Student: What surface does this minibinder cover on UPF0231 protein VSAL_I2591 from Aliivibrio salmonicida?

Target: MDYEFKKNTLDGTYHANFSMGHEAMGRWLVEDVAKDTELLAELYKQIAAVKNTQDEWKLSGKVMTLVLTDQEVIVQENALFENSEEEFEEDIHIYDDECISVCGLEDFETMLQSWEAFIRRF

Starting binder: SPPTINAEIDLDIRRVGRVKKGKYRLILMITYENLKGRKRVIYVILNFTLDKDDDIDKDGIRTFPFTQTFIDKDDGKTYILNLTIRVLMN

Folding the sequences together gives this model.
């Protein structure tokens, strides 16, 4: 997972360009995390809490839901999450990369650290 | 006929933990090339339940065949995903 962060100095908005398959992660970061330093601190705490465990931590934002586990991090549109709660014994679903993004826990933590460093400049 | 994406994916869930009775959710990232020659990504989410700790086929493999159509939003064309997921449990 690769990313580039930018600030529009004319209007003060933040933008993130994420590699193919991770557009949803970028939307979540800019829209739901943004400059919320209390959320960043909670995220680091929960990342540490799920490491080397079988625990899962969920955070529902305005548009996206984040799921943290030791193995992977999932960002998923809230509408899709509601549908998945109606899941039965066995099913398979297809989603595009605008609706969901998945990465490793280490990559997610590194991305958050890079985002925090970026927003701290401003 | 619509263009077909054929994929066979082998997953070893023993590495992520013990094989136990319960619900499992596996997320697959599938990369393909659309008819415009652009690299695209779709996600497939597989949910299944194991009813007991030893609910495993003779070879220790559970197979999930899956065929479904989808529309690529970049080229507007319909694709067939023909997917076989093999989960190694033992």
């Amino acid at each position: 997972m690769d990313y580039e962060f930018k600030k529009n100095t004319l209007d003060g908005t933040y933008h993130a360009n994420f590699s193919m398959g991770h557009e949803a992660m970028g939307r979540w970061l800019v829209e739901d995390v943004a400059k919320d330093t209390e959320l960043l601190a909670e995220l680091y705490k929960q990342i540490a809490a799920v490491k080397n465990t079988q625990d899962e931590w969920k955070l529902s934002g305005k548009v996206m839901t984040l799921v943290l586990t030791d193995q992977e991090v999932i960002v998923q549109e809230n509408a899709l999450f509601e549908n998945s709660e109606e899941e039965f014994e066995e099913d398979i679903h297809i989603y595009d990369d605008e609706c969901i993004s998945v990465c490793g826990l280490e990559d997610f933590e590194t991305m958050l650290q890079s985002w925090e460093a970026f927003i701290r400049r401003f | 006929s619509p263009p077909t994406i054929n994929a066979e994916i082998d997953l070893d869930i023993r590495r992520v933990g013990r094989v136990k009775k319960g619900k499992y959710r596996l997320i697959l990232m599938i990369t393909y090339e659309n008819l415009k020659g652009r690299k695209r990504v779709i996600y497939v989410i597989l949910n299944f339940t194991l009813d007991k700790d030893d609910d495993i086929d003779k070879d220790g493999i559970r197979t999930f065949p899956f065929t479904q159509t989808f529309i690529d939003k970049d080229d507007g064309k319909t694709y067939i995903l023909n997917l076989t997921i093999r989960v190694l449990m033992n």

Tutor: It covers an exposed strand, nearby hydrophobic side chains and acidic loops. The binder's fourth strand pairs with the backbone of target D91, H93 and Y95. All structures and binding outcomes here come from computation, not measurement.

Student: Does G17->R + F48->L + T49->K strengthen the binder's hold on the target?

Tutor: Yes, it strengthens predicted binding, and all three swaps carry forward. Binder R17, on the second strand, gains a salt bridge to target E56. On the fourth, L48 stays marginal, while K49 turns a glancing contact into packing and hydrogen bonds with target F88 and E90. Positive charge plausibly suits this acidic surface, but no swap can take sole credit.

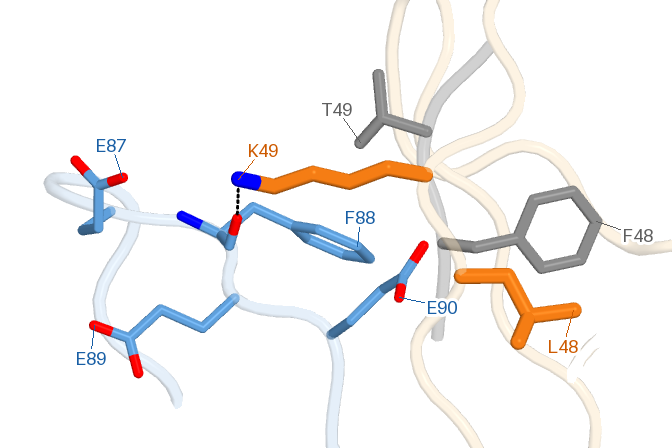
T49->K and F48->L, old side chains in gray and new in orange, with target E87, F88, E89 and E90 in blue. Here and below, any dashes link polar atoms that lie close in one sampled model; a bond that most other predictions lack is treated as absent in the text.

Student: What is your best estimate: does K49->T + Q68->V strengthen, weaken or preserve binding?

Tutor: It preserves it, by this prediction, and is not adopted. Binder T49 loses target F88 but keeps the backbone hydrogen bond to E90. On the binder's fifth strand, V68 keeps target I94 but loses I92. New salt bridges elsewhere may compensate.

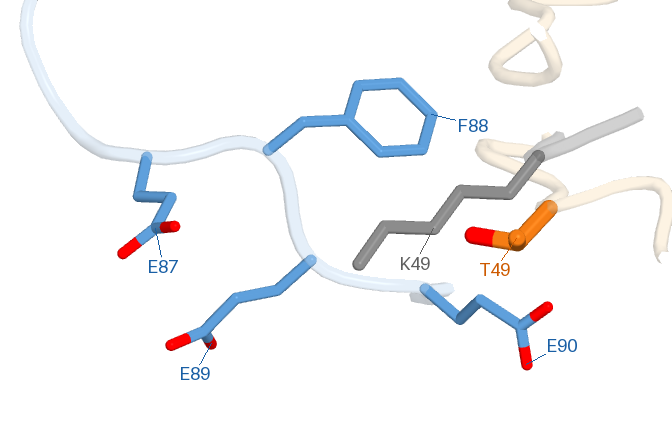
K49->T beside target F88 and E90.

Student: If we introduce L46->R + N47->W + F70->N, should the binder improve?

Tutor: No, expect a large decline. Binder R46 still meets target I92, but W47 loses the side-chain hydrogen bond to target D91 despite new loop contacts, and N70 nearly lets go of target I94. Either loss could matter, as could placing a charge against a hydrophobic residue.

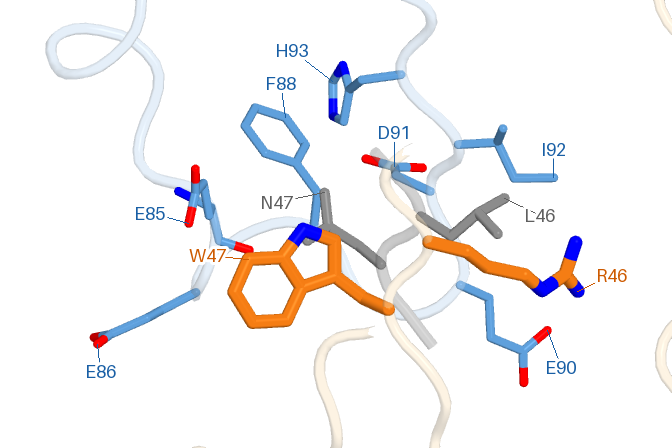
N47->W and L46->R with target E85, F88, D91 and I92.

Student: Does M29->E + Y43->F + L48->I lose or gain affinity relative to the best design so far?

Tutor: It loses predicted affinity. Binder F43 keeps the ring packing but lacks the hydroxyl that bonds to the backbone of target G21 and V102. That is a plausible cause, though not an isolated one: binder E29 also loses methionine's faint contacts and adds negative charge near an acidic target. Binder I48 stays peripheral.

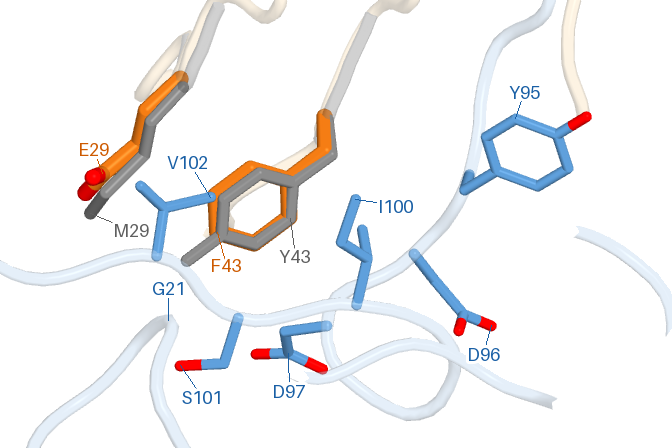
Y43->F and M29->E with target G21, D97, I100 and V102.

Student: Does K20->I undermine what the best design so far does well?

Tutor: No, it keeps pace in the predictions, without being adopted. The binder's second strand gives up the lysine's contact with target F88, which therefore looks dispensable.

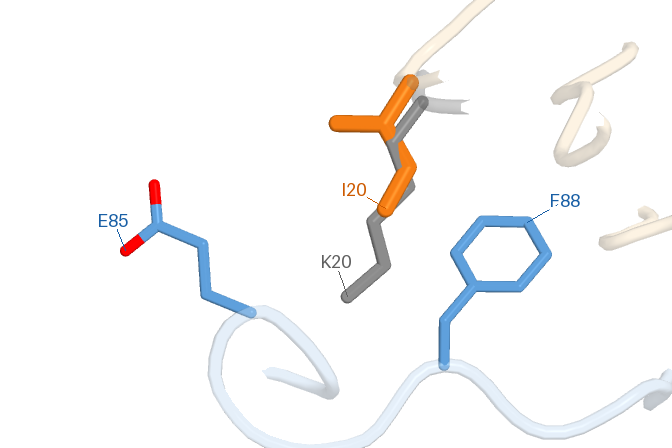
K20->I near target E85 and F88.

Student: Does L11->V + R17->G tighten the binder's grip?

Tutor: No, modelled binding stays roughly where it is, so neither swap is kept. Binder position 11 makes no lasting contact either way, and G17 loses the salt bridge to target E56. That bridge seems unnecessary, perhaps because exposed charges are nearly as comfortable in water.

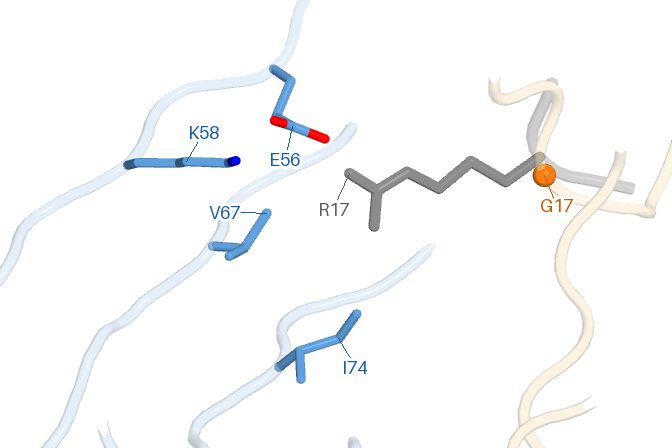
R17->G with target E56, K58, V67 and I74.

Student: Would you estimate that L46->A strengthens, weakens or preserves binding?

Tutor: It strengthens it slightly, by the computed estimate, and carries forward. Leucine rests against target I92, whereas alanine only grazes D91 and I92. Meanwhile binder I45 gains contact with target I100, so a smaller side chain may let the paired strands settle together.

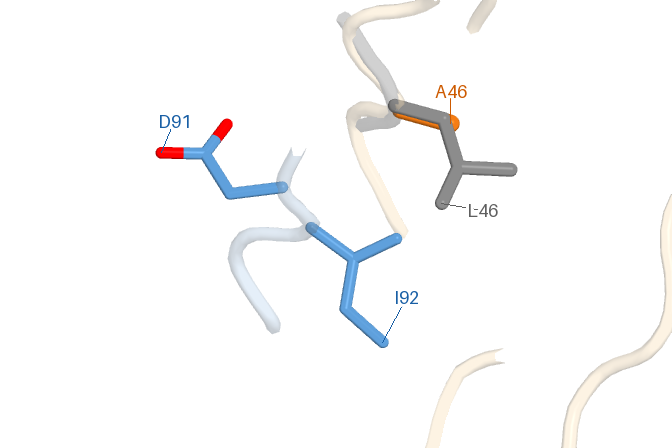
L46->A beside target D91 and I92.

Student: Should we expect an improvement from F64->Y?

Tutor: No, expect no meaningful change, so binder F64 stays. Either ring lies against target E90 from the binder's fifth strand, and the added hydroxyl finds no hydrogen-bond partner on the target.

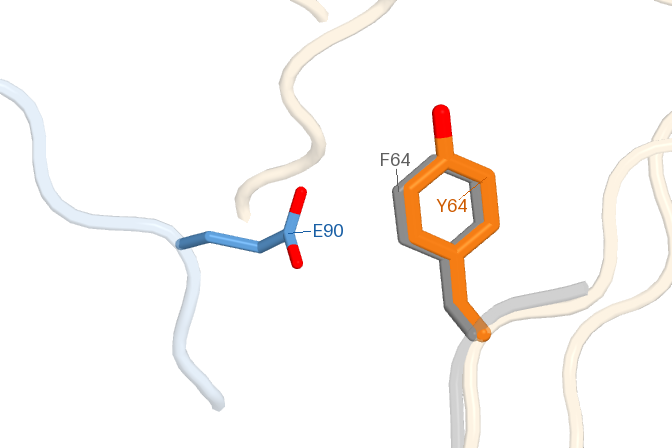
F64->Y beside target E90.

Student: Does the Y43->N + V44->H + A46->K variant gain or lose affinity?

Tutor: It loses a great deal of predicted affinity. No reliable bound arrangement emerges, so the new contacts are unknown. Beforehand, binder Y43 nestles among target G21, D97 and I100 to V102, while binder V44 and A46 lie by target I92. Putting three polar or charged replacements into this central strand probably disrupts its fit.

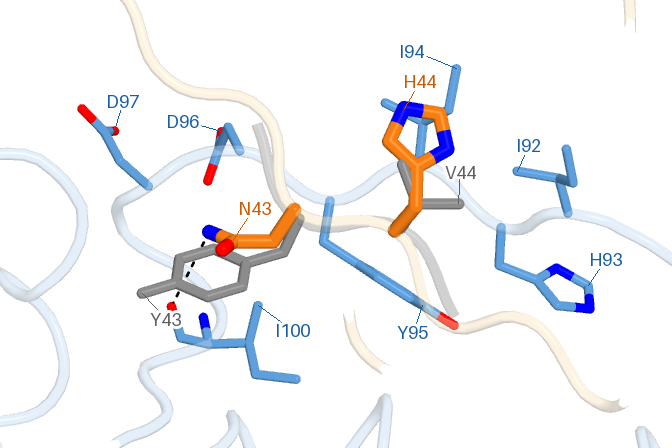
Y43->N and V44->H with target I92 through D97 and I100.

Student: Does A46->N undermine the best design so far?

Tutor: No, it is predicted to keep pace, and alanine stays. Asparagine likewise just brushes target D91 and I92, suggesting that this binder position needs little packing and tolerates a small polar group.

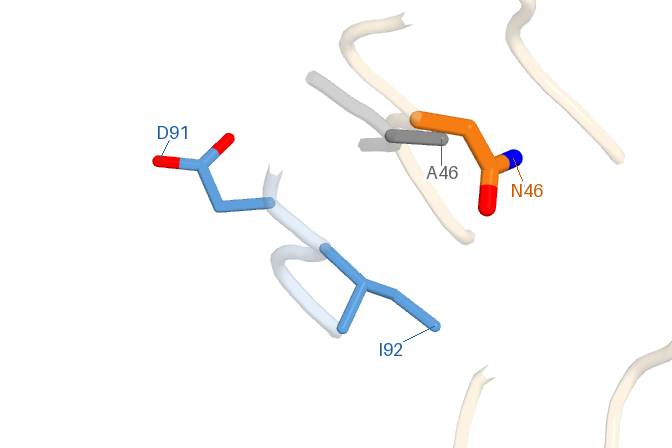
A46->N beside target D91 and I92.

Student: Does V19->R strengthen the hold on the target?

Tutor: No, predicted binding stays about level, and valine remains. Binder R19 trades a faint contact with target F88 for a salt bridge to E56, but also approaches target K58. Attraction and repulsion may cancel.

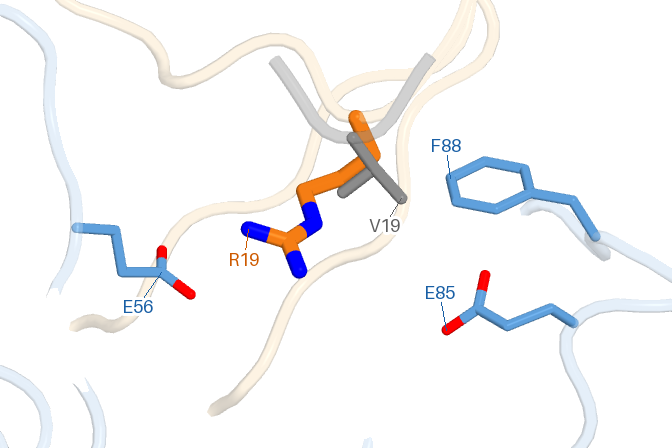
V19->R with target E56, E85 and F88.

Student: And your estimate for Y24->L: stronger, weaker or preserved binding?

Tutor: Preserved, as modelled, so the swap is set aside. On the binder's third strand, both residues merely skim target F88, leaving little contact to lose.

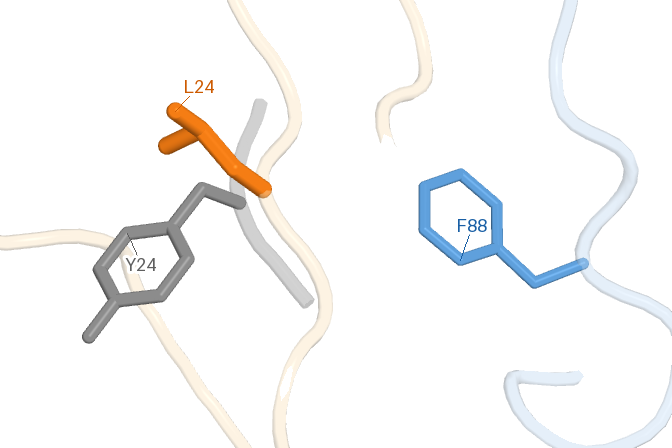
Y24->L near target F88.

Student: If we introduce I45->H, should we expect a better binder?

Tutor: No, expect a decline. Binder H45 keeps the backbone pairing with target H93 and the packing against Y95 and I100, even adding a hydrogen bond to target Q76. The contacts alone don't explain the drop. Perhaps burying a polar ring costs more than that bond repays.

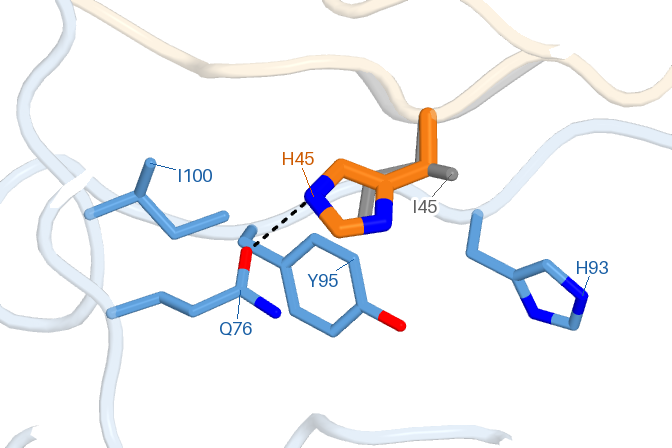
I45->H among target Q76, H93, Y95 and I100.

Student: Is affinity lost or gained with K23->V?

Tutor: Neither gain nor loss is predicted, and lysine stays. Both side chains reach target F88 from the binder's third strand, suggesting that the contact relies on hydrocarbon rather than charge.

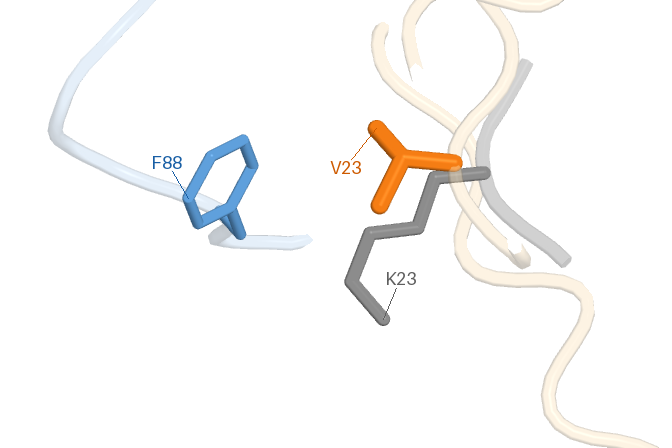
K23->V beside target F88.

Student: Does I42->M + Q68->F undermine what already works?

Tutor: No, it builds on it in the predictions, and both swaps carry forward. Binder M42 keeps target I94 and extends to Y95 and D96. Binder F68 keeps target I92 and I94 and adds H93. A flexible nonpolar chain and an aromatic ring plausibly cover this strand more fully, though their contributions cannot be separated.

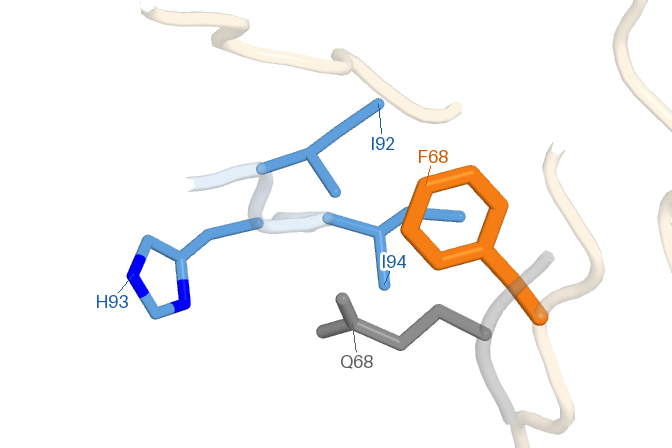
Q68->F with target I92, H93 and I94.

Student: Which design comes out best overall?

Tutor: The one carrying G17->R + I42->M + L46->A + F48->L + T49->K + Q68->F. Its predicted binding is far better than the starting design's, with moderate confidence in the interface.

Best design: SPPTINAEIDLDIRRVRRVKKGKYRLILMITYENLKGRKRVMYVIANLKLDKDDDIDKDGIRTFPFTFTFIDKDDGKTYILNLTIRVLMN

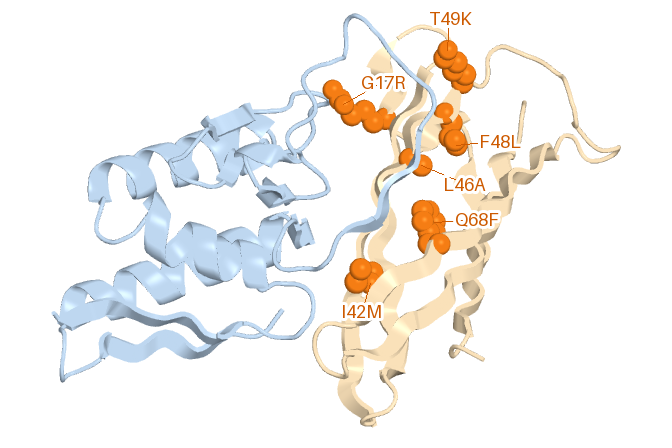
The final complex, with the target pale blue, the binder pale orange and side chains that differ from the start as orange spheres.

Student: So what does this target want from a binder?

Tutor: The predictions favor a strand paired with target D91, H93 and Y95 through binder positions 47, 45 and 43. They favor tyrosine at 43, for ring packing and hydroxyl bonding, and nonpolar isoleucine at 45. Asparagine at 47 supplies a hydrogen bond to target D91, and a small residue suits binder position 46. Only the preferences at 45 and 46 rest on single swaps.

Around that strand, they favor hydrophobic cover for target I92 and I94, here from binder M42, V44, F66, F68 and F70. The rim near target F88 and E56 is more forgiving, and an extra salt bridge there need not help. Avoid histidine at binder position 45, and be wary of combinations that remove the binder's Y43 hydroxyl, put charge in the middle of its pairing strand or uncover target I94.